Editing a nanobody against a HicB-like antitoxin

The starting design was a nanobody modelled against a HicB-like antitoxin domain-containing protein from a toxin-antitoxin system, where it lay across the target's strands and a neighbouring helix. Every structure and every verdict on binding here was computed, not measured.

Target sequence: MEKLHLPIIVEIDEDGYYIVSCPLLKACHTFGETIEEAMEKIKEVIEMCLEDTPIEDLKTFVGYRELEVVCDAEASYD

Starting nanobody: EVQLVESGGGLVKPGGSLRLSCAASGFTLSDSAVAWFRQAPGKEREFVSAIYVFDFTLYVDSVKGRFTISRDNAKNSLYLQMNSLRAEDTAVYYCAALLRNPGGSRLKLYWGQGTLVTVSS

Structure prediction before any mutation:
Amino acid sequence: MEKLHLPIIVEIDEDGYYIVSCPLLKACHTFGETIEEAMEKIKEVIEMCLEDTPIEDLKTFVGYRELEVVCDAEASYD
Amino acid sequence: EVQLVESGGGLVKPGGSLRLSCAASGFTLSDSAVAWFRQAPGKEREFVSAIYVFDFTLYVDSVKGRFTISRDNAKNSLYLQMNSLRAEDTAVYYCAALLRNPGGSRLKLYWGQGTLVTVSS
Repeated sequence: MEKLHLPIIVEIDEDGYYIVSCPLLKACHTFGETIEEAMEKIKEVIEMCLEDTPIEDLKTFVGYRELEVVCDAEASYD
Repeated sequence: EVQLVESGGGLVKPGGSLRLSCAASGFTLSDSAVAWFRQAPGKEREFVSAIYVFDFTLYVDSVKGRFTISRDNAKNSLYLQMNSLRAEDTAVYYCAALLRNPGGSRLKLYWGQGTLVTVSS
């Protein structure tokens, strides 16, 4: 059997909770006090989301890219 | 404005039951992961239970088989049925929802004010 590799976005909120999501699946997100806890939870959420979403309907993930843009932090003042 | 308002806390004897409610406004509960947390006196806030899309649920091990999370999408409300309560369940219980911030794209947890549950002889 082949393993399915899915992208996970990891963020941190202002209270220090780690927020994780899988962008290829609708409303597939959770949280944890540590990255490890959040990753364990998102795995279970993904497995349940995949029971309702056929794998053939997922987009092919080809990686992340980063772009540098110039922004003026002083222009964000009111 | 996002608001979460907990109710249903109180004093109960060990072995008793309580049902907590969380009324949500400013967003639709069915679109989010929503959860209960608790904070006992002198301790850090801890995860209790969550309900996700497709009604998938998770529980911390210490409450499995005793607590049941549910939601009523028509009332936009989250519930926690707590049975076989123990002294160690004494805490302030918080409702939380994972939502995107206004005007931004990042997810964060939004919190209610909490409701006190005291389990005492």

Residues are numbered sequentially along each chain, not by an antibody scheme. The binder's CDR2 covered the helical side. Its Y52 hydrogen-bonded to target T30 and touched target V45, while F54 met target D52, F56 lay over target E44, V45 and M48, and L58 rested on target K41. CDR3 covered the strands, with L98 and L107 against target I19 and H29, L109 against target Y17 and F31, and R106 and K108 in salt bridges to target E14. The binder's A35 and its framework aromatics F37, F47 and W111 gathered around the same Y17 and F31 patch. A script chose the edits, applying each set to the best design so far, the baseline.

Trial 1 combined F54L and F56L in CDR2 with K108R in CDR3. With these edits built in, the target was predicted to find the nanobody a looser partner. The phenylalanines had lain against target D52 and the helix, and the lysine had paired with target E14. Although the edits preserved hydrophobicity and charge, the variant could not be placed with confidence, so there were no new contacts to explain the loss.

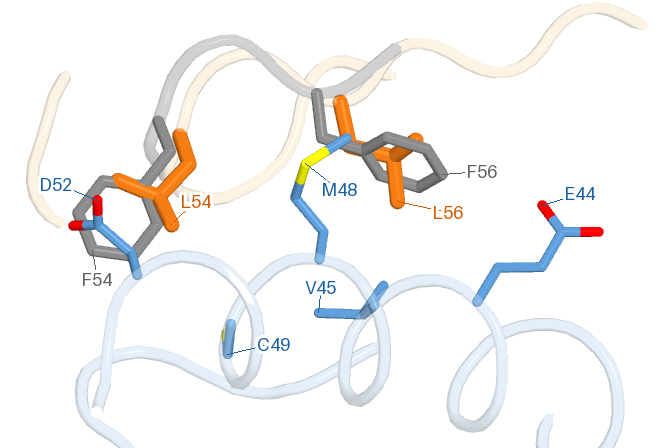
F56L and F54L beside target E44, V45, M48, C49 and D52, with old side chains in gray, new ones in orange and target residues in blue. Dashes in these pictures mark polar contacts in a single prediction; the discussion ignores those that don't recur across predictions.

Trial 2 made F56L alone. Set against the baseline, its predicted binding was inferior. The ring had covered target E44, V45 and M48, and with leucine no reliable binding mode emerged. In this background, the smaller side chain may have covered too little of the helix.

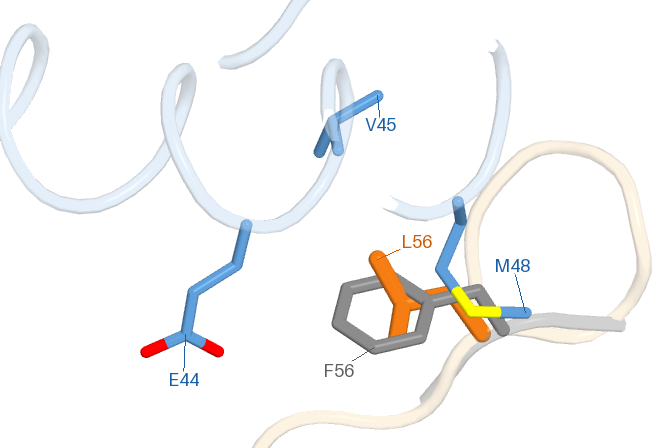
F56L beside target E44, V45 and M48.

Trial 3 was A35L in CDR1, and the computed call was that binding went down. Alanine had touched target F31, while the leucine variant had no convincing placement. Binder F37, F47 and L109 already surrounded that ring, so there was probably little room for more bulk.

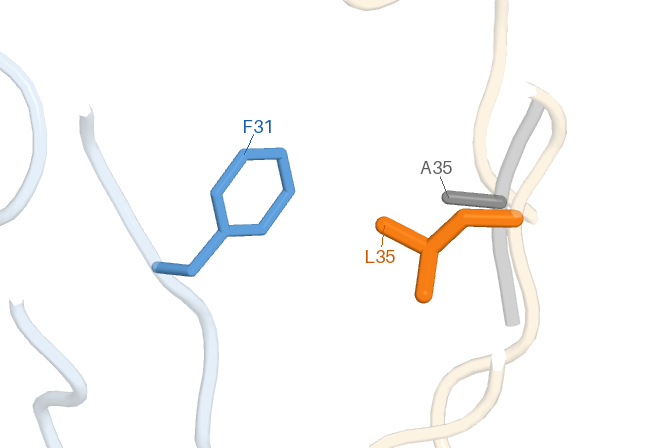
A35L beside target F31.

Trial 4 brought together Y52P, F56L and L107I, which were predicted to give the target a looser partner. The original residues had touched target T30, the helix, and target I19 and H29, but the new complex was too uncertain to read. Proline cannot supply tyrosine's side-chain hydrogen bond and restricts the backbone. That made it a plausible culprit, though F56L had already been unfavorable by itself.

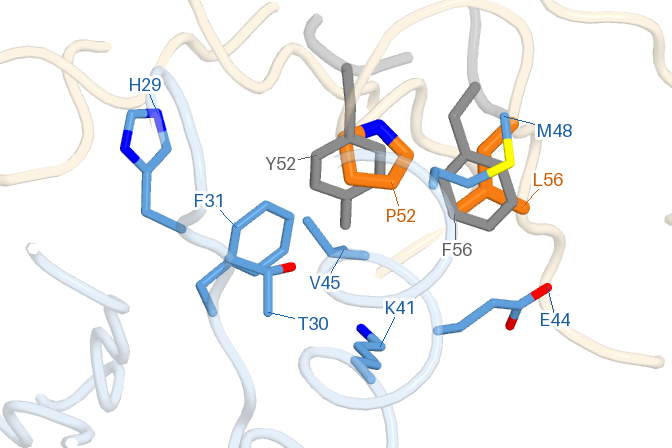
Y52P and F56L near target T30, F31, E44, V45 and M48.

Trial 5 made F54Q in CDR2. Compared with the baseline, its modelled binding was superior. Phenylalanine had leaned on the acidic target D52, whereas glutamine hydrogen-bonded to the backbone of target A27 and lay against target C49. An amide probably suited this spot because the target loop offered a backbone partner that a phenyl ring could not use. F54Q was carried forward.

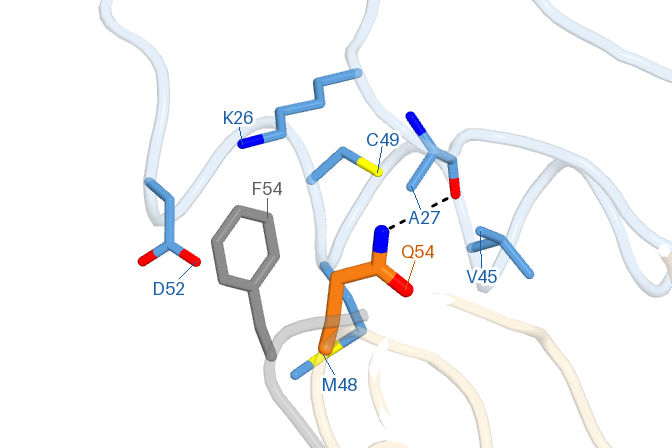
F54Q near target K26, A27, M48, C49 and D52.

Trial 6 paired F56L with L109I in CDR3, and the call was that predicted binding went up. In this baseline F56 touched target E44 and M48, and leucine reached V45 as well. Isoleucine gave up the backbone hydrogen bond from L109 to target D13, but kept target Y17 and F31 and added I19. Nearby packing shifted too: binder L98 and W111 gained target F31, binder A35 and F47 lost it, and binder F37 lost target Y17.

The beta-branched isoleucine may have fitted the hydrophobic face of the strands better, but neither edit was tested alone on this baseline. F56L, unfavorable in the starting design, was at least tolerated alongside Q54 and I109. Both edits were kept.

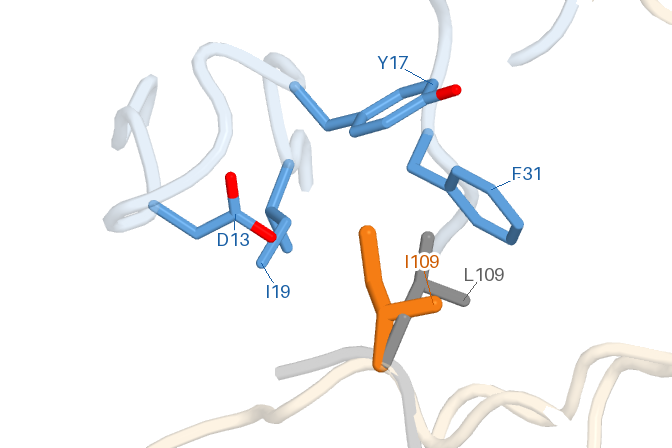
L109I near target D13, Y17, I19 and F31.

Trial 7 introduced L99G in CDR3, and the target was predicted to find an essentially unchanged partner. Neither residue made a lasting contact with it, which likely explained why this side chain was dispensable. The baseline kept L99.

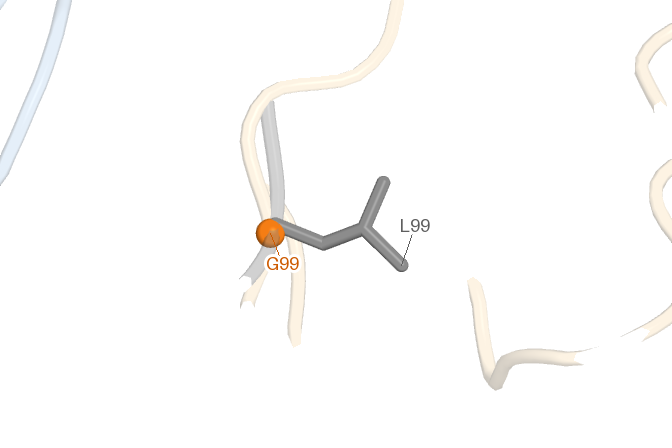
L99G, with no target residue close enough to be drawn.

Trial 8 combined A33T, L107Q and I109V. Against the baseline, computed binding was far inferior. Binder A33 had only grazed target H29, but L107 had covered target I19 and H29, and I109 had covered target Y17, I19 and F31. The variant yielded no trustworthy complex. Making one hydrophobic residue polar and shortening another could have undermined the packing on the strands, although the threonine may also have contributed.

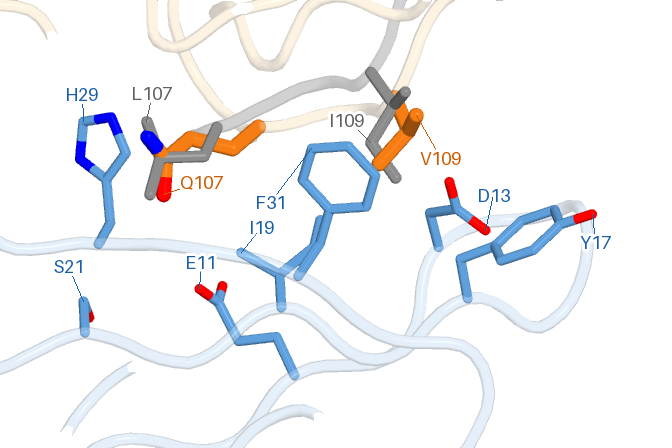
I109V and L107Q near target Y17, I19, S21, H29 and F31.

Trial 9 changed CDR2 with Y52T, V53F and L58W, and predicted binding was down. Threonine lost the tyrosine's hold on target T30 and only brushed V45, while F53 gave up the valine's contact with target A27. Tryptophan kept target K41 and E44, added V45 and hydrogen-bonded to E44. Elsewhere, binder F37 regained target Y17, but Q54 lost its bond to target A27, F47 left target K41 and W111 left target F31. The scattered losses seemed to outweigh whatever the tryptophan offered.

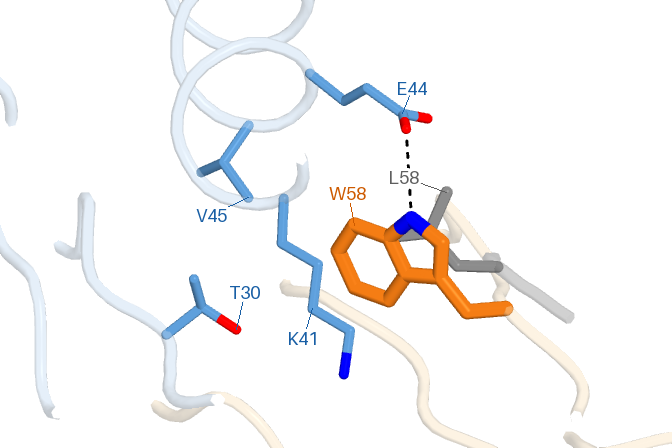
L58W near target T30, K41, E44 and V45.

Trial 10 made Q54F along with R100E and G103V in CDR3. So edited, the nanobody was predicted to be a far looser partner. Phenylalanine kept contact with target M48 and C49 and added D52, but lost the bond to the target A27 backbone, consistent with the earlier preference for glutamine. The other two positions had no persistent target contact before or after. They could still have mattered, since the charge reversal faced an acidic target and valine allows fewer loop conformations than glycine.

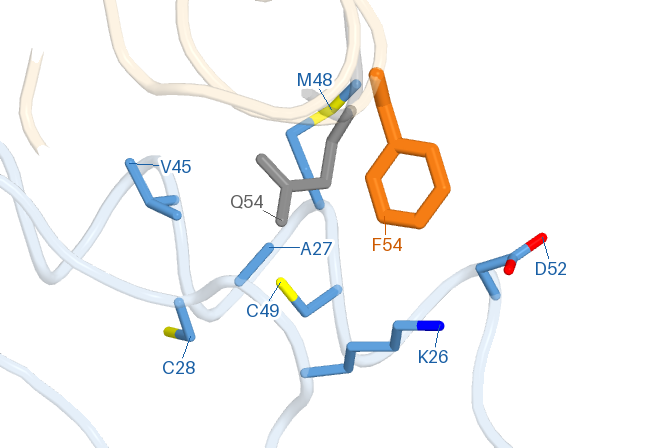
Q54F near target K26, A27, M48, C49 and D52.

Trial 11 combined A33V and V34M in CDR1 with D55G in CDR2. Set beside the baseline, the variant was superior in predicted binding. Where alanine had scarcely reached target H29, valine sat against it. Binder positions 34 and 55 had no regular contact with the target in either form. Filling a small gap beside the histidine was the most visible explanation, but methionine or glycine could have helped by shaping the loops, so the credit could not be divided. All three were carried forward.

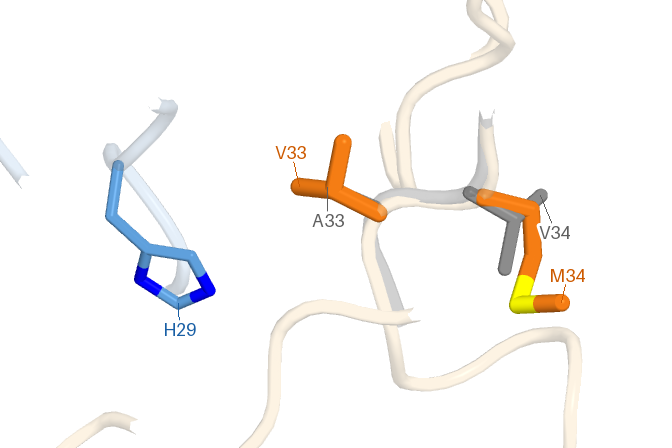
A33V and V34M, shown with target H29.

Trial 12 was V33Y, and the computed call had binding sharply down. Tyrosine left target H29 to lie against target T30 and F31, with a hydrogen bond to T30. Binder Y52 and L98 already served that surface, so the large ring may have crowded them while abandoning the histidine. A new hydrogen bond did not by itself make a better design.

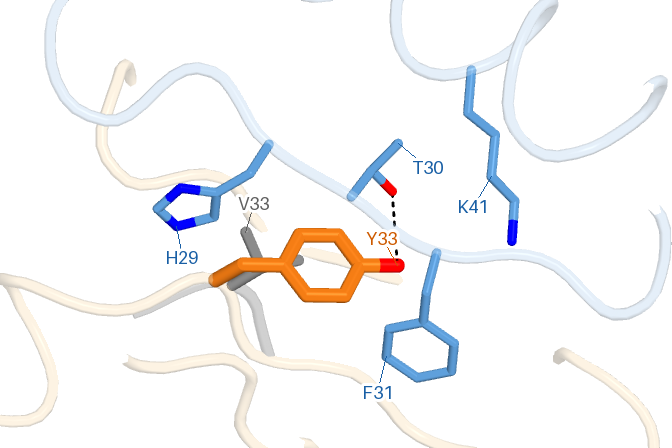
V33Y near target H29, T30, F31 and K41.

Trial 13 introduced L58I in CDR2, and the target was expected to find this a looser partner. Both side chains touched target K41 and E44, so the contacts did not explain the difference. Branching nearer the backbone may have fitted less well against the aliphatic stems of those residues.

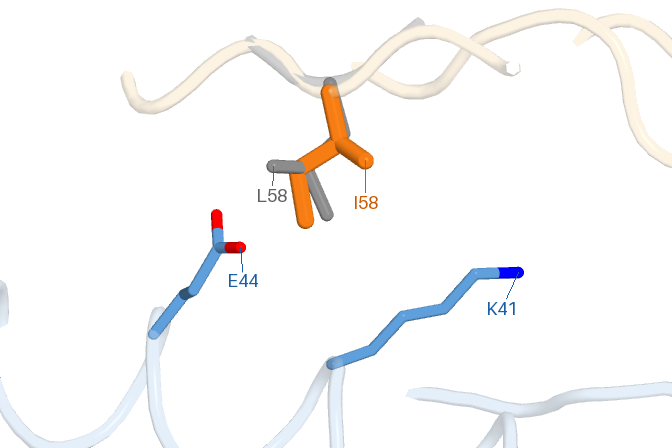
L58I beside target K41 and E44.

Trial 14 paired Q54Y with L56M. Relative to the baseline, modelled binding was far inferior. In this baseline Q54 hydrogen-bonded to the backbone of both target K26 and A27, and tyrosine lost those bonds while still touching target M48 and C49. Methionine met the same helix residues as leucine. Suspicion therefore fell on the aromatic at position 54, though the methionine could not be cleared.

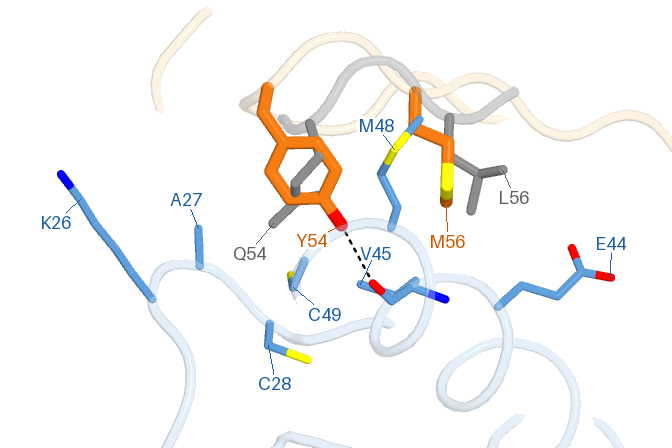
Q54Y and L56M near target K26, A27, E44, V45, M48 and C49.

Trial 15 made Y52A alone, and the prediction was that binding fell. Alanine lost both the hydrogen bond and the packing with target T30, and barely reached target V45. Binder A35 regained target F31, evidently without making up the difference. Together with the proline and threonine variants, this suggested that position 52 needed tyrosine's reach to bridge strand and helix, though the roles of ring and hydroxyl were not separated.

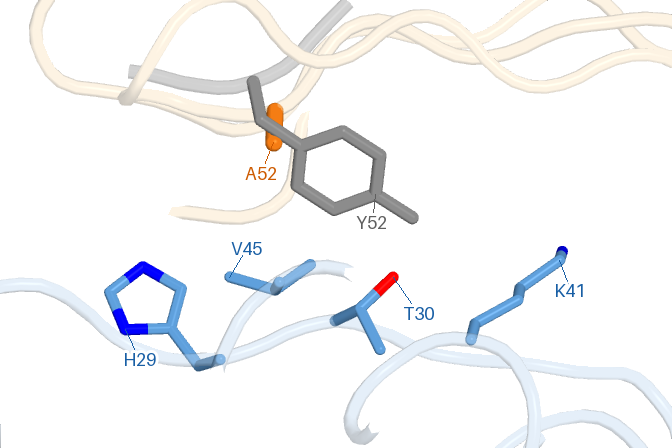
Y52A near target H29, T30, K41 and V45.

Trial 16 combined A96Y and L98I in CDR3, which were predicted to leave the target with a much looser partner. Binder A96 had just skimmed target F31, while L98 had spread across target I19, H29, T30 and F31. No dependable arrangement emerged for the variant. Tyrosine may have been too bulky, or isoleucine may have spoiled the leucine's broad fit.

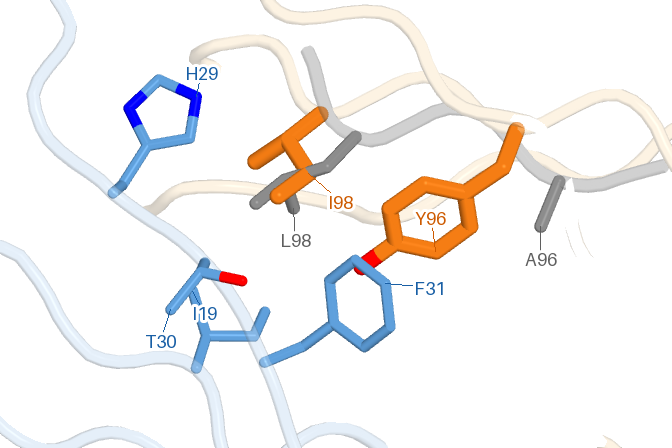
L98I and A96Y near target I19, H29, T30 and F31.

The best design overall was the one from trial 11, carrying A33V, V34M, F54Q, D55G, F56L and L109I. Its predicted binding was far better than that of the starting design, and its interface was modelled with moderate confidence.

Final nanobody: EVQLVESGGGLVKPGGSLRLSCAASGFTLSDSVMAWFRQAPGKEREFVSAIYVQGLTLYVDSVKGRFTISRDNAKNSLYLQMNSLRAEDTAVYYCAALLRNPGGSRLKIYWGQGTLVTVSS

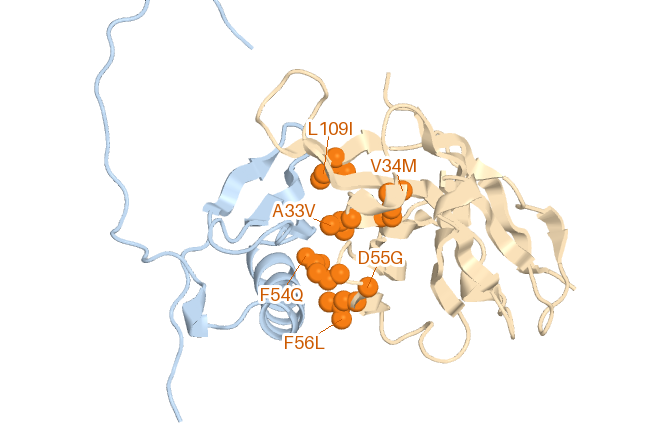
The whole final complex, with the target in pale blue, the binder in pale orange and the side chains that differ from the start as orange spheres.

Over the target's strands, the predictions favored a close-fitting hydrophobic surface. Binder L98, L107 and I109 together covered target Y17, I19 and H29 through F31, with a modest valine at binder position 33 against the histidine. Framework F37 and W111 flanked the target's aromatic patch, and F47 touched target K41 and made a backbone hydrogen bond to target E33, though none of these was edited. The starting salt bridges to target E14 were not part of the final interface.

On the helical side, the predictions favored tyrosine at binder position 52 to link target T30 and V45, glutamine at 54 to bond to the backbone of target K26 and A27, and leucine at 58 against target K41 and E44. Position 56 took a hydrophobic side chain over the helix, with leucine favored only in the company of Q54 and I109. They argued against aromatics at 54, short residues at 52, isoleucine at 58, tyrosine at 33 and leucine at 35. With less certainty, because those edits came in groups, they also argued against bulk at 96 and against reshaping, shortening or making polar the CDR3 side chains that covered the strands in the final design.